Engineer: How does a nanobody grip a surface that mixes aromatic rings with charged side chains? The rings invite burial, but a buried charge needs a partner to replace its water. This site is on strands and loops of a bacterial plasmid stabilization system protein.

The target sequence is: MKWRIGYSKEADKFIQKHNIRIEVREEMKKFLIKMKGENVNIDLRKLSGEWKGYYRLRKGKLRIIFEVSKSERFLFVEKIDFRGDVYK

The starting nanobody is: EVQLVESGGGLVQPGGSLRLSCVGSGRFFSYSVVGWYRQAPGQEPEFLARITRFGSTDYADSVKGRFTISRDLAKSTVYLQMDYLKPEDTAVYYCNAHRPSSGEEAWGQGTQVTVSS

This is the structural model for those sequences.
Amino acid sequence: MKWRIGYSKEADKFIQKHNIRIEVREEMKKFLIKMKGENVNIDLRKLSGEWKGYYRLRKGKLRIIFEVSKSERFLFVEKIDFRGDVYK
Amino acid sequence: EVQLVESGGGLVQPGGSLRLSCVGSGRFFSYSVVGWYRQAPGQEPEFLARITRFGSTDYADSVKGRFTISRDLAKSTVYLQMDYLKPEDTAVYYCNAHRPSSGEEAWGQGTQVTVSS
Repeated sequence: MKWRIGYSKEADKFIQKHNIRIEVREEMKKFLIKMKGENVNIDLRKLSGEWKGYYRLRKGKLRIIFEVSKSERFLFVEKIDFRGDVYK
Repeated sequence: EVQLVESGGGLVQPGGSLRLSCVGSGRFFSYSVVGWYRQAPGQEPEFLARITRFGSTDYADSVKGRFTISRDLAKSTVYLQMDYLKPEDTAVYYCNAHRPSSGEEAWGQGTQVTVSS
């Protein structure tokens, strides 16, 4: 499977600042495994409102907001933070 | 119902520059992820660049540093600035818009870019 994972500038800055690139990459890979139909333990939710079409993945205090295109085989991480009040 | 129109293609010498435009329907375009792809004869389409509805960008390694994608929301237009063009960049260039909320997708008809040696 040849999927592309992209990051916004803000997400990239957050990843750099907190040195969590490996952790974030592993969570995105878990999402891809779940999409293939395999069982994997991830805390995943679909978003609504302005973020309709996006997902939120949580791991501990880490929260990752991203979108997926199956037809174009890409994941794009738009925002990352450590706390819950990033989006409505 | 959704239409995308590319423009700005043409003939350019190696080392030259071109700026492509992709114009789309207002509401659909504002909520879309917009990307540029190219296809040379006998080859599979190649992803070049993408800009999200929030302005974040992503580039293929083959064009990083030479191509720049940008969006003008007021004009409902996405641009691809192409610098330091090479004969290998010769292809038909397509824009694509994808709306995350619905999965709806549209493609333009393409614009030819020819880099002559």

Analyst: That starting design has no convincing predicted pose. Every structure here, and every gain, loss or tie, is a computational estimate rather than a measurement. Numbering runs sequentially along each chain, not by an antibody scheme.

Engineer: Does D58G in CDR2, together with N96H in CDR3, sacrifice binding strength?

Analyst: Yes, predicted strength drops. The binder loses a carboxylate and trades an amide for an imidazole. It has no reliable pose before or after, so contacts cannot explain the drop or assign it to either change. The start remains the running best.

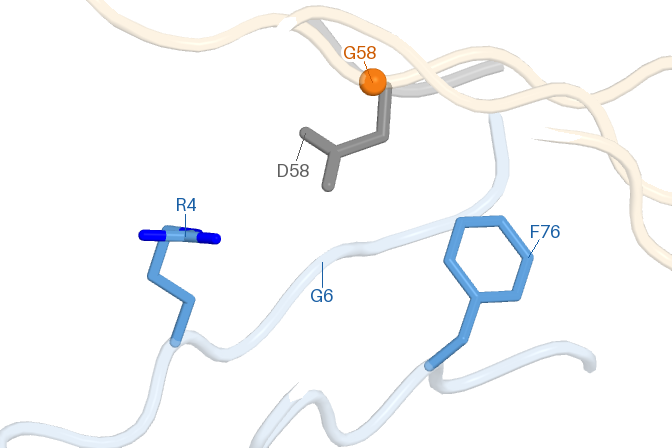
D58G near target Arg4, Gly6 and Phe76, with the old side chain gray, the new one orange and target residues blue. Throughout, dashed lines are the polar contacts of just the one model drawn; the description keeps to bonds found in a majority of the models.

Engineer: What's the likely effect of V33S in CDR1?

Analyst: Likely a large gain in binding. A confident pose appears, with binder Ser33 hydrogen-bonded to target Glu67. Valine has nothing to offer a carboxylate, so a small hydroxyl donor plausibly makes that glutamate easier to cover. This variant becomes the running best.

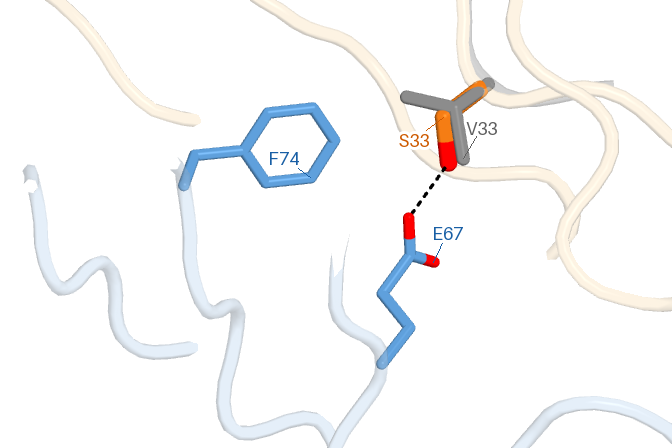
V33S with target Glu67 and Phe74.

Engineer: Are T52S in CDR2 and E105Y in CDR3 together predicted to strengthen or weaken binding?

Analyst: To strengthen it, and both carry forward. Binder Ser52, like the threonine, lies against target Phe76 and hydrogen-bonds to Glu78. Binder Glu105 hydrogen-bonds to target Ser71 but sits near the like-charged Glu72, whereas tyrosine simply rests on Ser71. Binder Arg53 also gains contact with target Tyr54, and binder His98 a hydrogen bond to Glu67, while binder Tyr37 loses its bond to Glu72. Relief of repulsion may help, but neither change is tested alone.

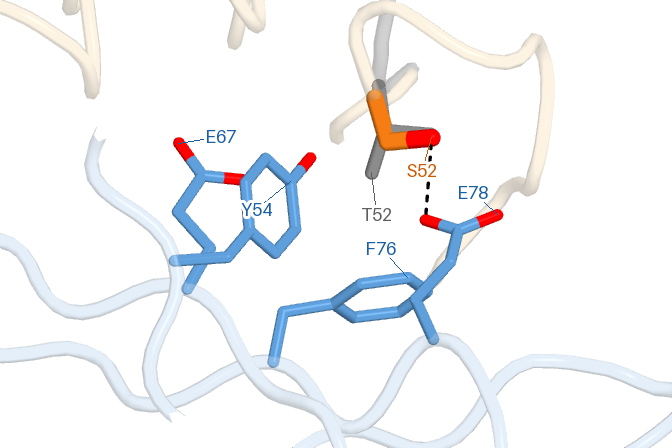
T52S with target Tyr54, Glu67, Phe76 and Glu78.

Engineer: Does S101A in CDR3 cost binding strength?

Analyst: Yes, the predicted loss is large, so serine stays. Either side chain touches target Lys52, and local contacts don't explain the result. Elsewhere, binder Tyr37 and Arg50 gain interactions with target Glu72, but hydrogen bonds disappear from binder Tyr59, Asn96 and His98 to target Arg4, Glu72 and Glu67, respectively.

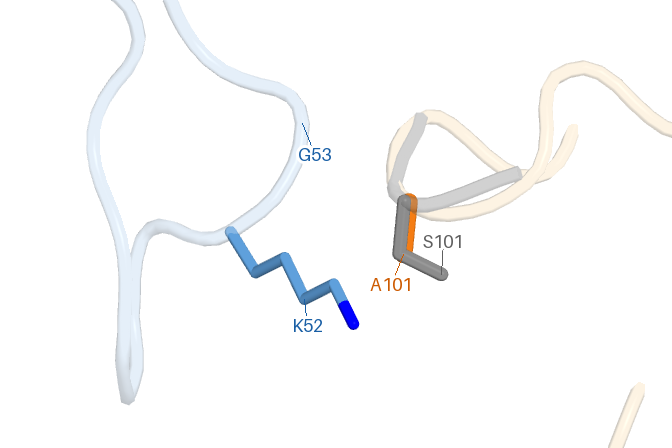
S101A with target Lys52 and Gly53.

Engineer: What should we expect from R53S in CDR2?

Analyst: Likely a large loss in binding. Binder Arg53 hydrogen-bonds to the backbone of target Glu50 and leans on target Tyr54. Serine makes a hydrogen bond to that tyrosine instead, and binder His98 loses its bond to Glu67. Arginine's reach and charge probably suit this acidic loop position, and it is kept.

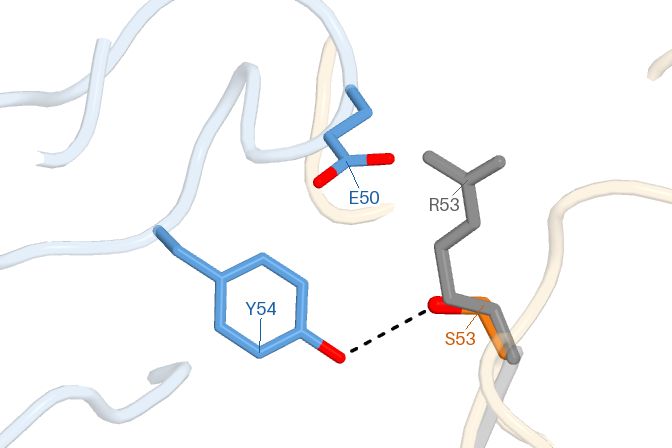
R53S with target Glu50 and Tyr54.

Engineer: Is the variant with R50I and S52N, both in CDR2, predicted to bind more or less strongly?

Analyst: Much less strongly, and it is set aside. In the running best, binder Arg50 lies against target Phe74, and Ser52 touches Phe76 and bonds to Glu78. The variant has no dependable pose. Branched isoleucine or bulkier asparagine might fit poorly, but their effects cannot be separated.

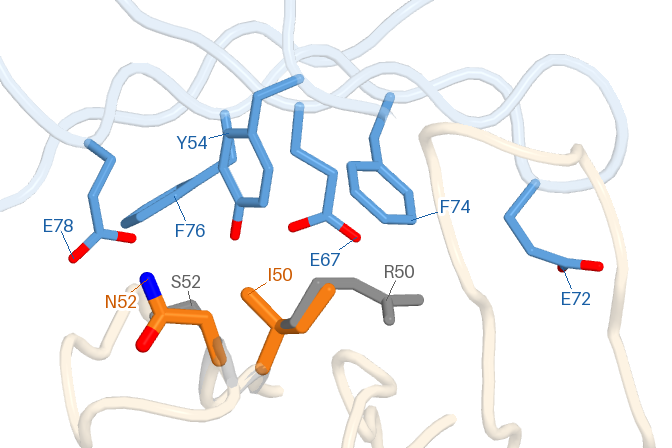
S52N and R50I laid onto the earlier design's pose, with target Tyr54, Glu67, Glu72, Phe74, Phe76 and Glu78.

Engineer: Do R50V and F54K in CDR2 sacrifice strength?

Analyst: Yes, predicted strength falls sharply, and neither is kept. Binder Phe54 normally nestles against target Trp51, Tyr54 and Glu78. Lysine removes that aromatic face, while valine shortens the side chain that reaches target Phe74. Either could account for the failure to settle into a pose.

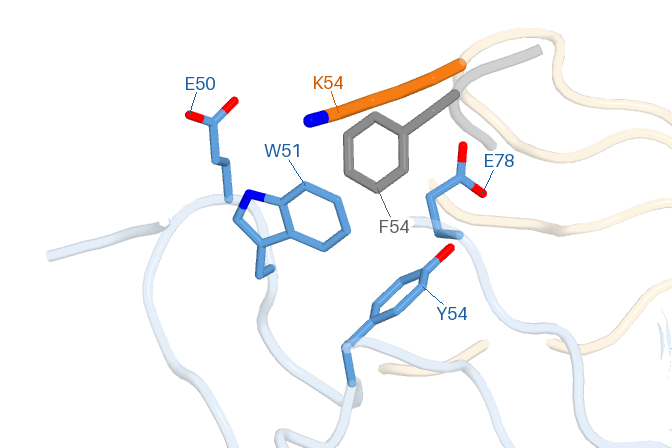
F54K laid onto the earlier design's pose, with target Glu50, Trp51, Tyr54 and Glu78.

Engineer: What's the likely effect of S52A alone?

Analyst: Likely a large loss, so Ser52 stays. Alanine still touches target Phe76 but cannot hydrogen-bond to Glu78. Binder Ser33 and His98 also lose their bonds to Glu67, and binder Arg53 leaves target Tyr54. Since only a hydroxyl is removed, that group seems to help seat the surrounding interface.

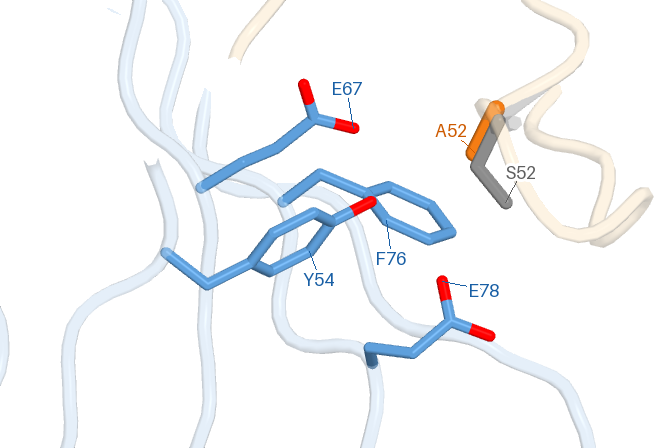
S52A with target Tyr54, Glu67, Phe76 and Glu78.

Engineer: Is S33R predicted to strengthen or weaken binding?

Analyst: To weaken it greatly. Arginine replaces the binder's serine hydrogen bond with salt bridges to target Glu67 and Glu72, but the pose shifts. Binder Ser52 comes off Phe76, Asn96 off Glu72, and His98 loses its bond to Glu67. The long side chain probably cannot fit without displacing its neighbors, so the running best stands.

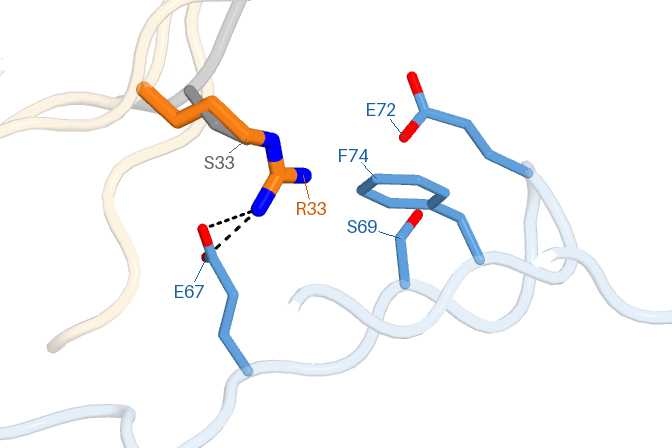
S33R with target Glu67, Ser69, Glu72 and Phe74.

Engineer: Does R50F with T57P, both in CDR2, give up any strength?

Analyst: No, predicted strength is about preserved, though the running best stays as it is. Binder Phe50 covers target Phe76 as well as the Phe74 that arginine touches. Binder Thr57 only grazes target Tyr7 and Phe76, and proline grazes just Tyr7. Added aromatic packing may offset the hydrogen bonds lost by binder Tyr59, Asn96 and His98. At least alongside proline, position 50 can do without a charge.

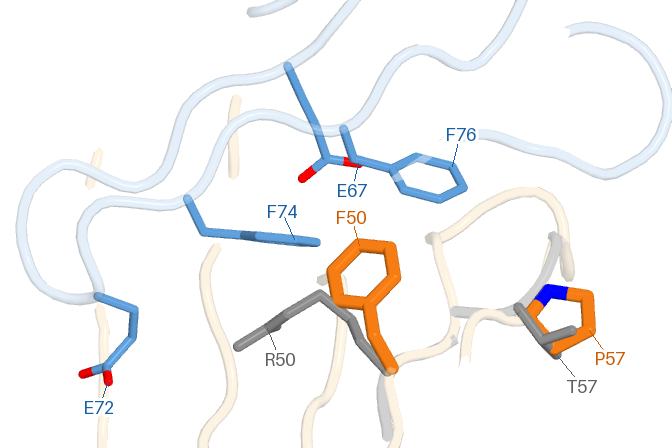
R50F and T57P with target Glu67, Glu72, Phe74 and Phe76.

Engineer: What is S101I likely to do?

Analyst: Likely cause a large loss in binding, so it is dropped. Isoleucine keeps the contact with target Lys52, while binder His98 loses its bond to Glu67. With both a smaller and a larger nonpolar residue faring badly, serine's polarity or influence on loop shape may matter, though the contacts don't show how.

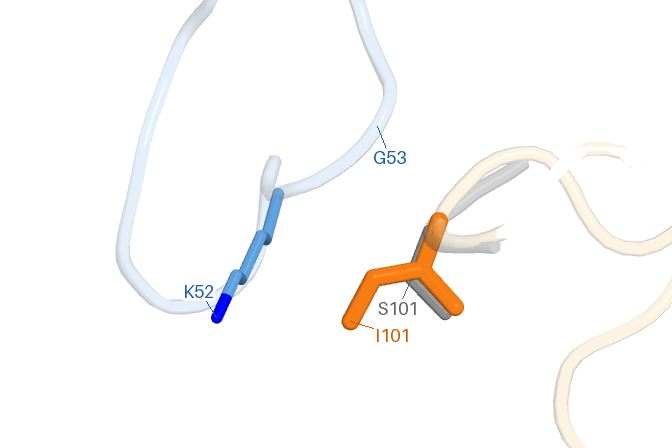
S101I with target Lys52 and Gly53.

Engineer: Is R50E predicted to tighten or loosen binding?

Analyst: To loosen it greatly, and arginine stays. The binder's contact with target Phe74 gives way to no credible pose at all. A carboxylate here would face target Glu67 and Glu72, so repulsion is a reasonable inference. It would also cover the ring less well than arginine or phenylalanine.

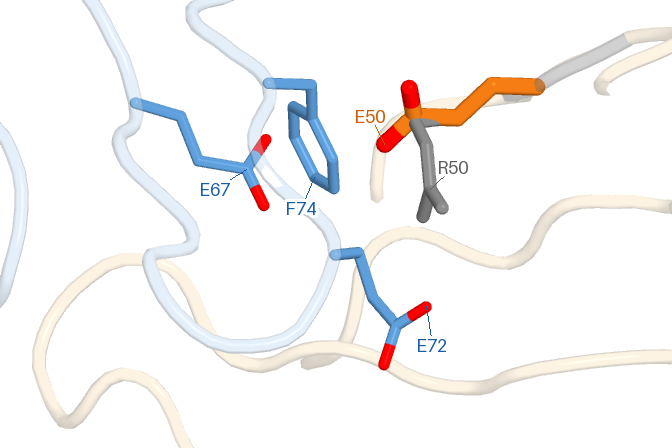
R50E laid onto the earlier design's pose, with target Glu67, Glu72 and Phe74.

Engineer: Does S33P sacrifice binding strength?

Analyst: Yes, a great deal in the prediction, and the running best is unchanged. As with the original valine, no firm pose emerges. Proline has no donor to replace the binder's hydrogen bond to target Glu67, and it may also distort CDR1.

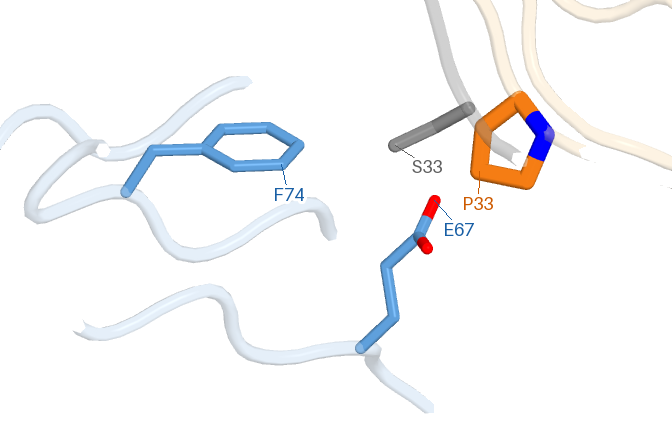
S33P with target Glu67 and Phe74.

Engineer: What's the likely effect of N96H on its own?

Analyst: Likely a gain, and it becomes the running best. Binder Asn96 touches and hydrogen-bonds to target Glu72. Histidine does the same and adds a bond to Ser71, apparently because its ring can span the two. In the binder's framework, Tyr37 now bonds to and packs against Glu72, and Phe47 meets Phe74, although binder Arg53 leaves target Tyr54. The earlier pairing with D58G has no stable pose, so it says little about this histidine.

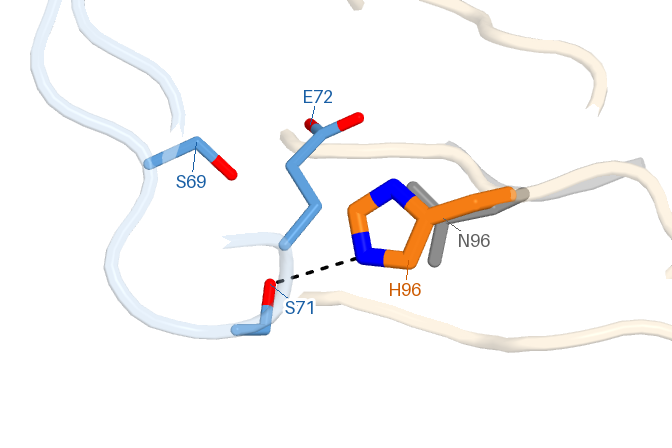
N96H with target Ser69, Ser71 and Glu72.

Engineer: Is P100Y in CDR3 predicted to strengthen or weaken binding?

Analyst: To weaken it substantially, so proline stays. Binder Pro100 fits against target Gly53, Tyr54 and Glu67. Tyrosine keeps Gly53 and Tyr54 but swaps Glu67 for Lys52, and binder His98 comes away from Glu67. Proline's compact, rigid ring probably holds this loop in place.

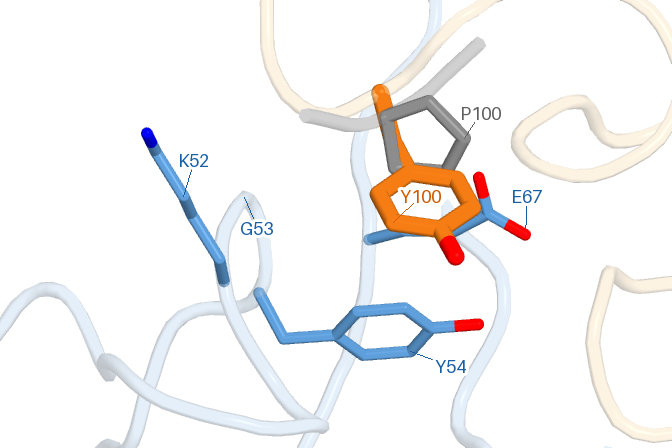
P100Y with target Lys52, Gly53, Tyr54 and Glu67.

Engineer: Does S56L in CDR2 cost any strength?

Analyst: Yes, the modelled loss is large, and it is not kept. Binder Ser56 touches target Ser8 and Phe76 and hydrogen-bonds to Glu78. Leucine touches them all but presses on the carboxylate without bonding, which is probably costly. Binder Arg53 and Asp58 gain packing on target Tyr54 and Gly6, while binder Arg50 loses packing on Glu72 and Tyr59 its backbone bond to Arg4.

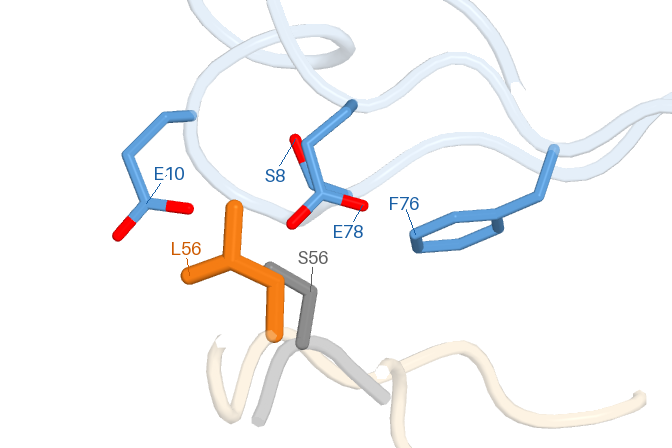
S56L with target Ser8, Glu10, Phe76 and Glu78.

Engineer: What should we expect from S52V with T57S?

Analyst: Likely a large loss, leaving the running best in place. Binder Val52 keeps target Phe76 but lacks the bond to Glu78, and Ser57 gives up threonine's faint contacts. Binder Phe47 leaves Phe74, and Arg50 loses its Glu67 salt bridge and Glu72 packing. Similarly shaped threonine is tolerated at 52 while alanine is not, which points to the missing hydroxyl, though T57S may contribute.

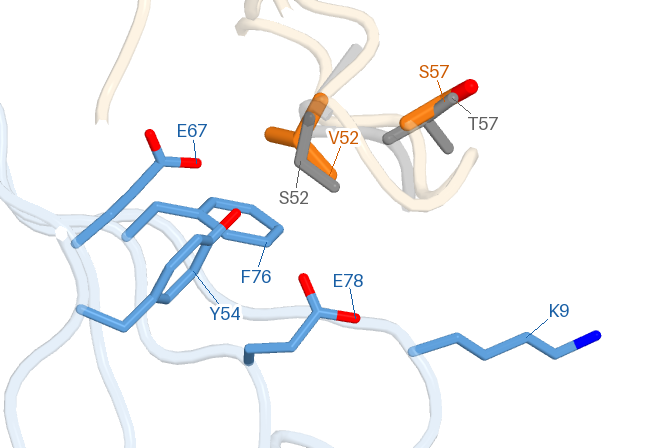
S52V and T57S with target Lys9, Tyr54, Glu67, Phe76 and Glu78.

Engineer: Is S33N predicted to strengthen or weaken binding?

Analyst: To weaken it greatly, so serine stays. Asparagine still hydrogen-bonds to target Glu67, but binder His98 and Pro100 lose their hold on that residue. A donor alone is apparently not enough, and the larger amide may crowd CDR3 away.

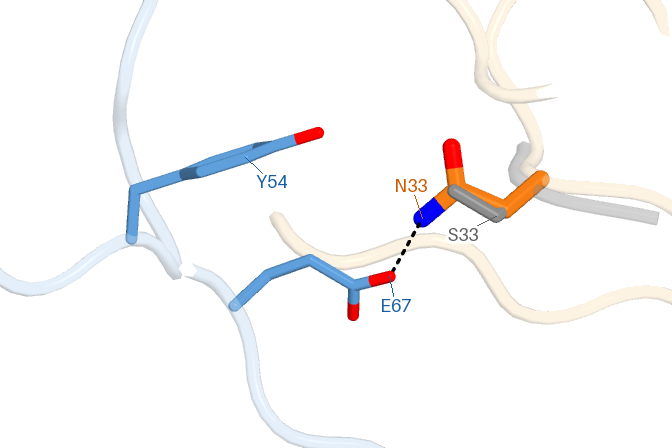
S33N with target Tyr54 and Glu67.

Engineer: Which design is best overall?

Analyst: The one carrying V33S, T52S, N96H and E105Y, which has a confident modelled interface and is predicted to bind far better than the start.

Its sequence is: EVQLVESGGGLVQPGGSLRLSCVGSGRFFSYSSVGWYRQAPGQEPEFLARISRFGSTDYADSVKGRFTISRDLAKSTVYLQMDYLKPEDTAVYYCHAHRPSSGEYAWGQGTQVTVSS

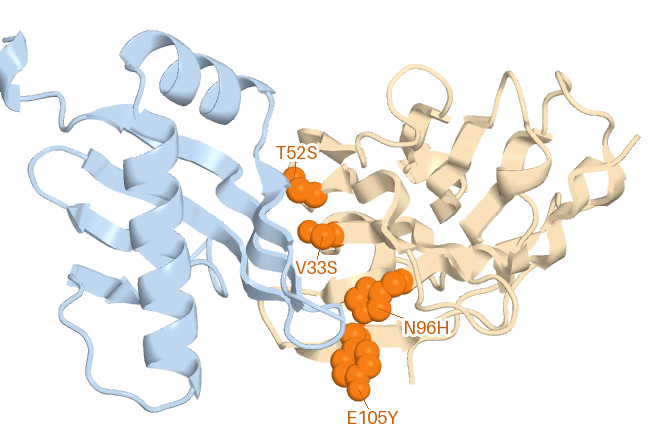
The final complex, with the target pale blue, the binder pale orange and side chains that differ from the start as orange spheres.

Engineer: So what does this target want from a binder?

Analyst: The predictions favor well-fitted donors around its glutamates. Target Glu67 takes a small hydroxyl at binder position 33, with His98 and Pro100 close by. Target Glu78 takes hydroxyls at 52 and 56, and the Ser71 and Glu72 loop suits His96, supported by Tyr37 and Tyr105.

For the rings, they favor a large side chain at binder position 50 over target Phe74, such as the arginine that also bridges Glu67 and Glu72 in the final model. Binder Phe54 covers target Trp51 and Tyr54. At the edges, binder Arg53 pairs with target Glu50, Ser101 lies along the Lys52 backbone, and Asp58 and Tyr59 hold target Arg4.

They disfavor an acid at binder position 50, shortening Arg53, nonpolar replacements for the serines at 33, 52, 56 and 101, and extra bulk at 33 or 100. Even a new salt bridge is predicted to be a poor trade when its neighbors lose their contacts.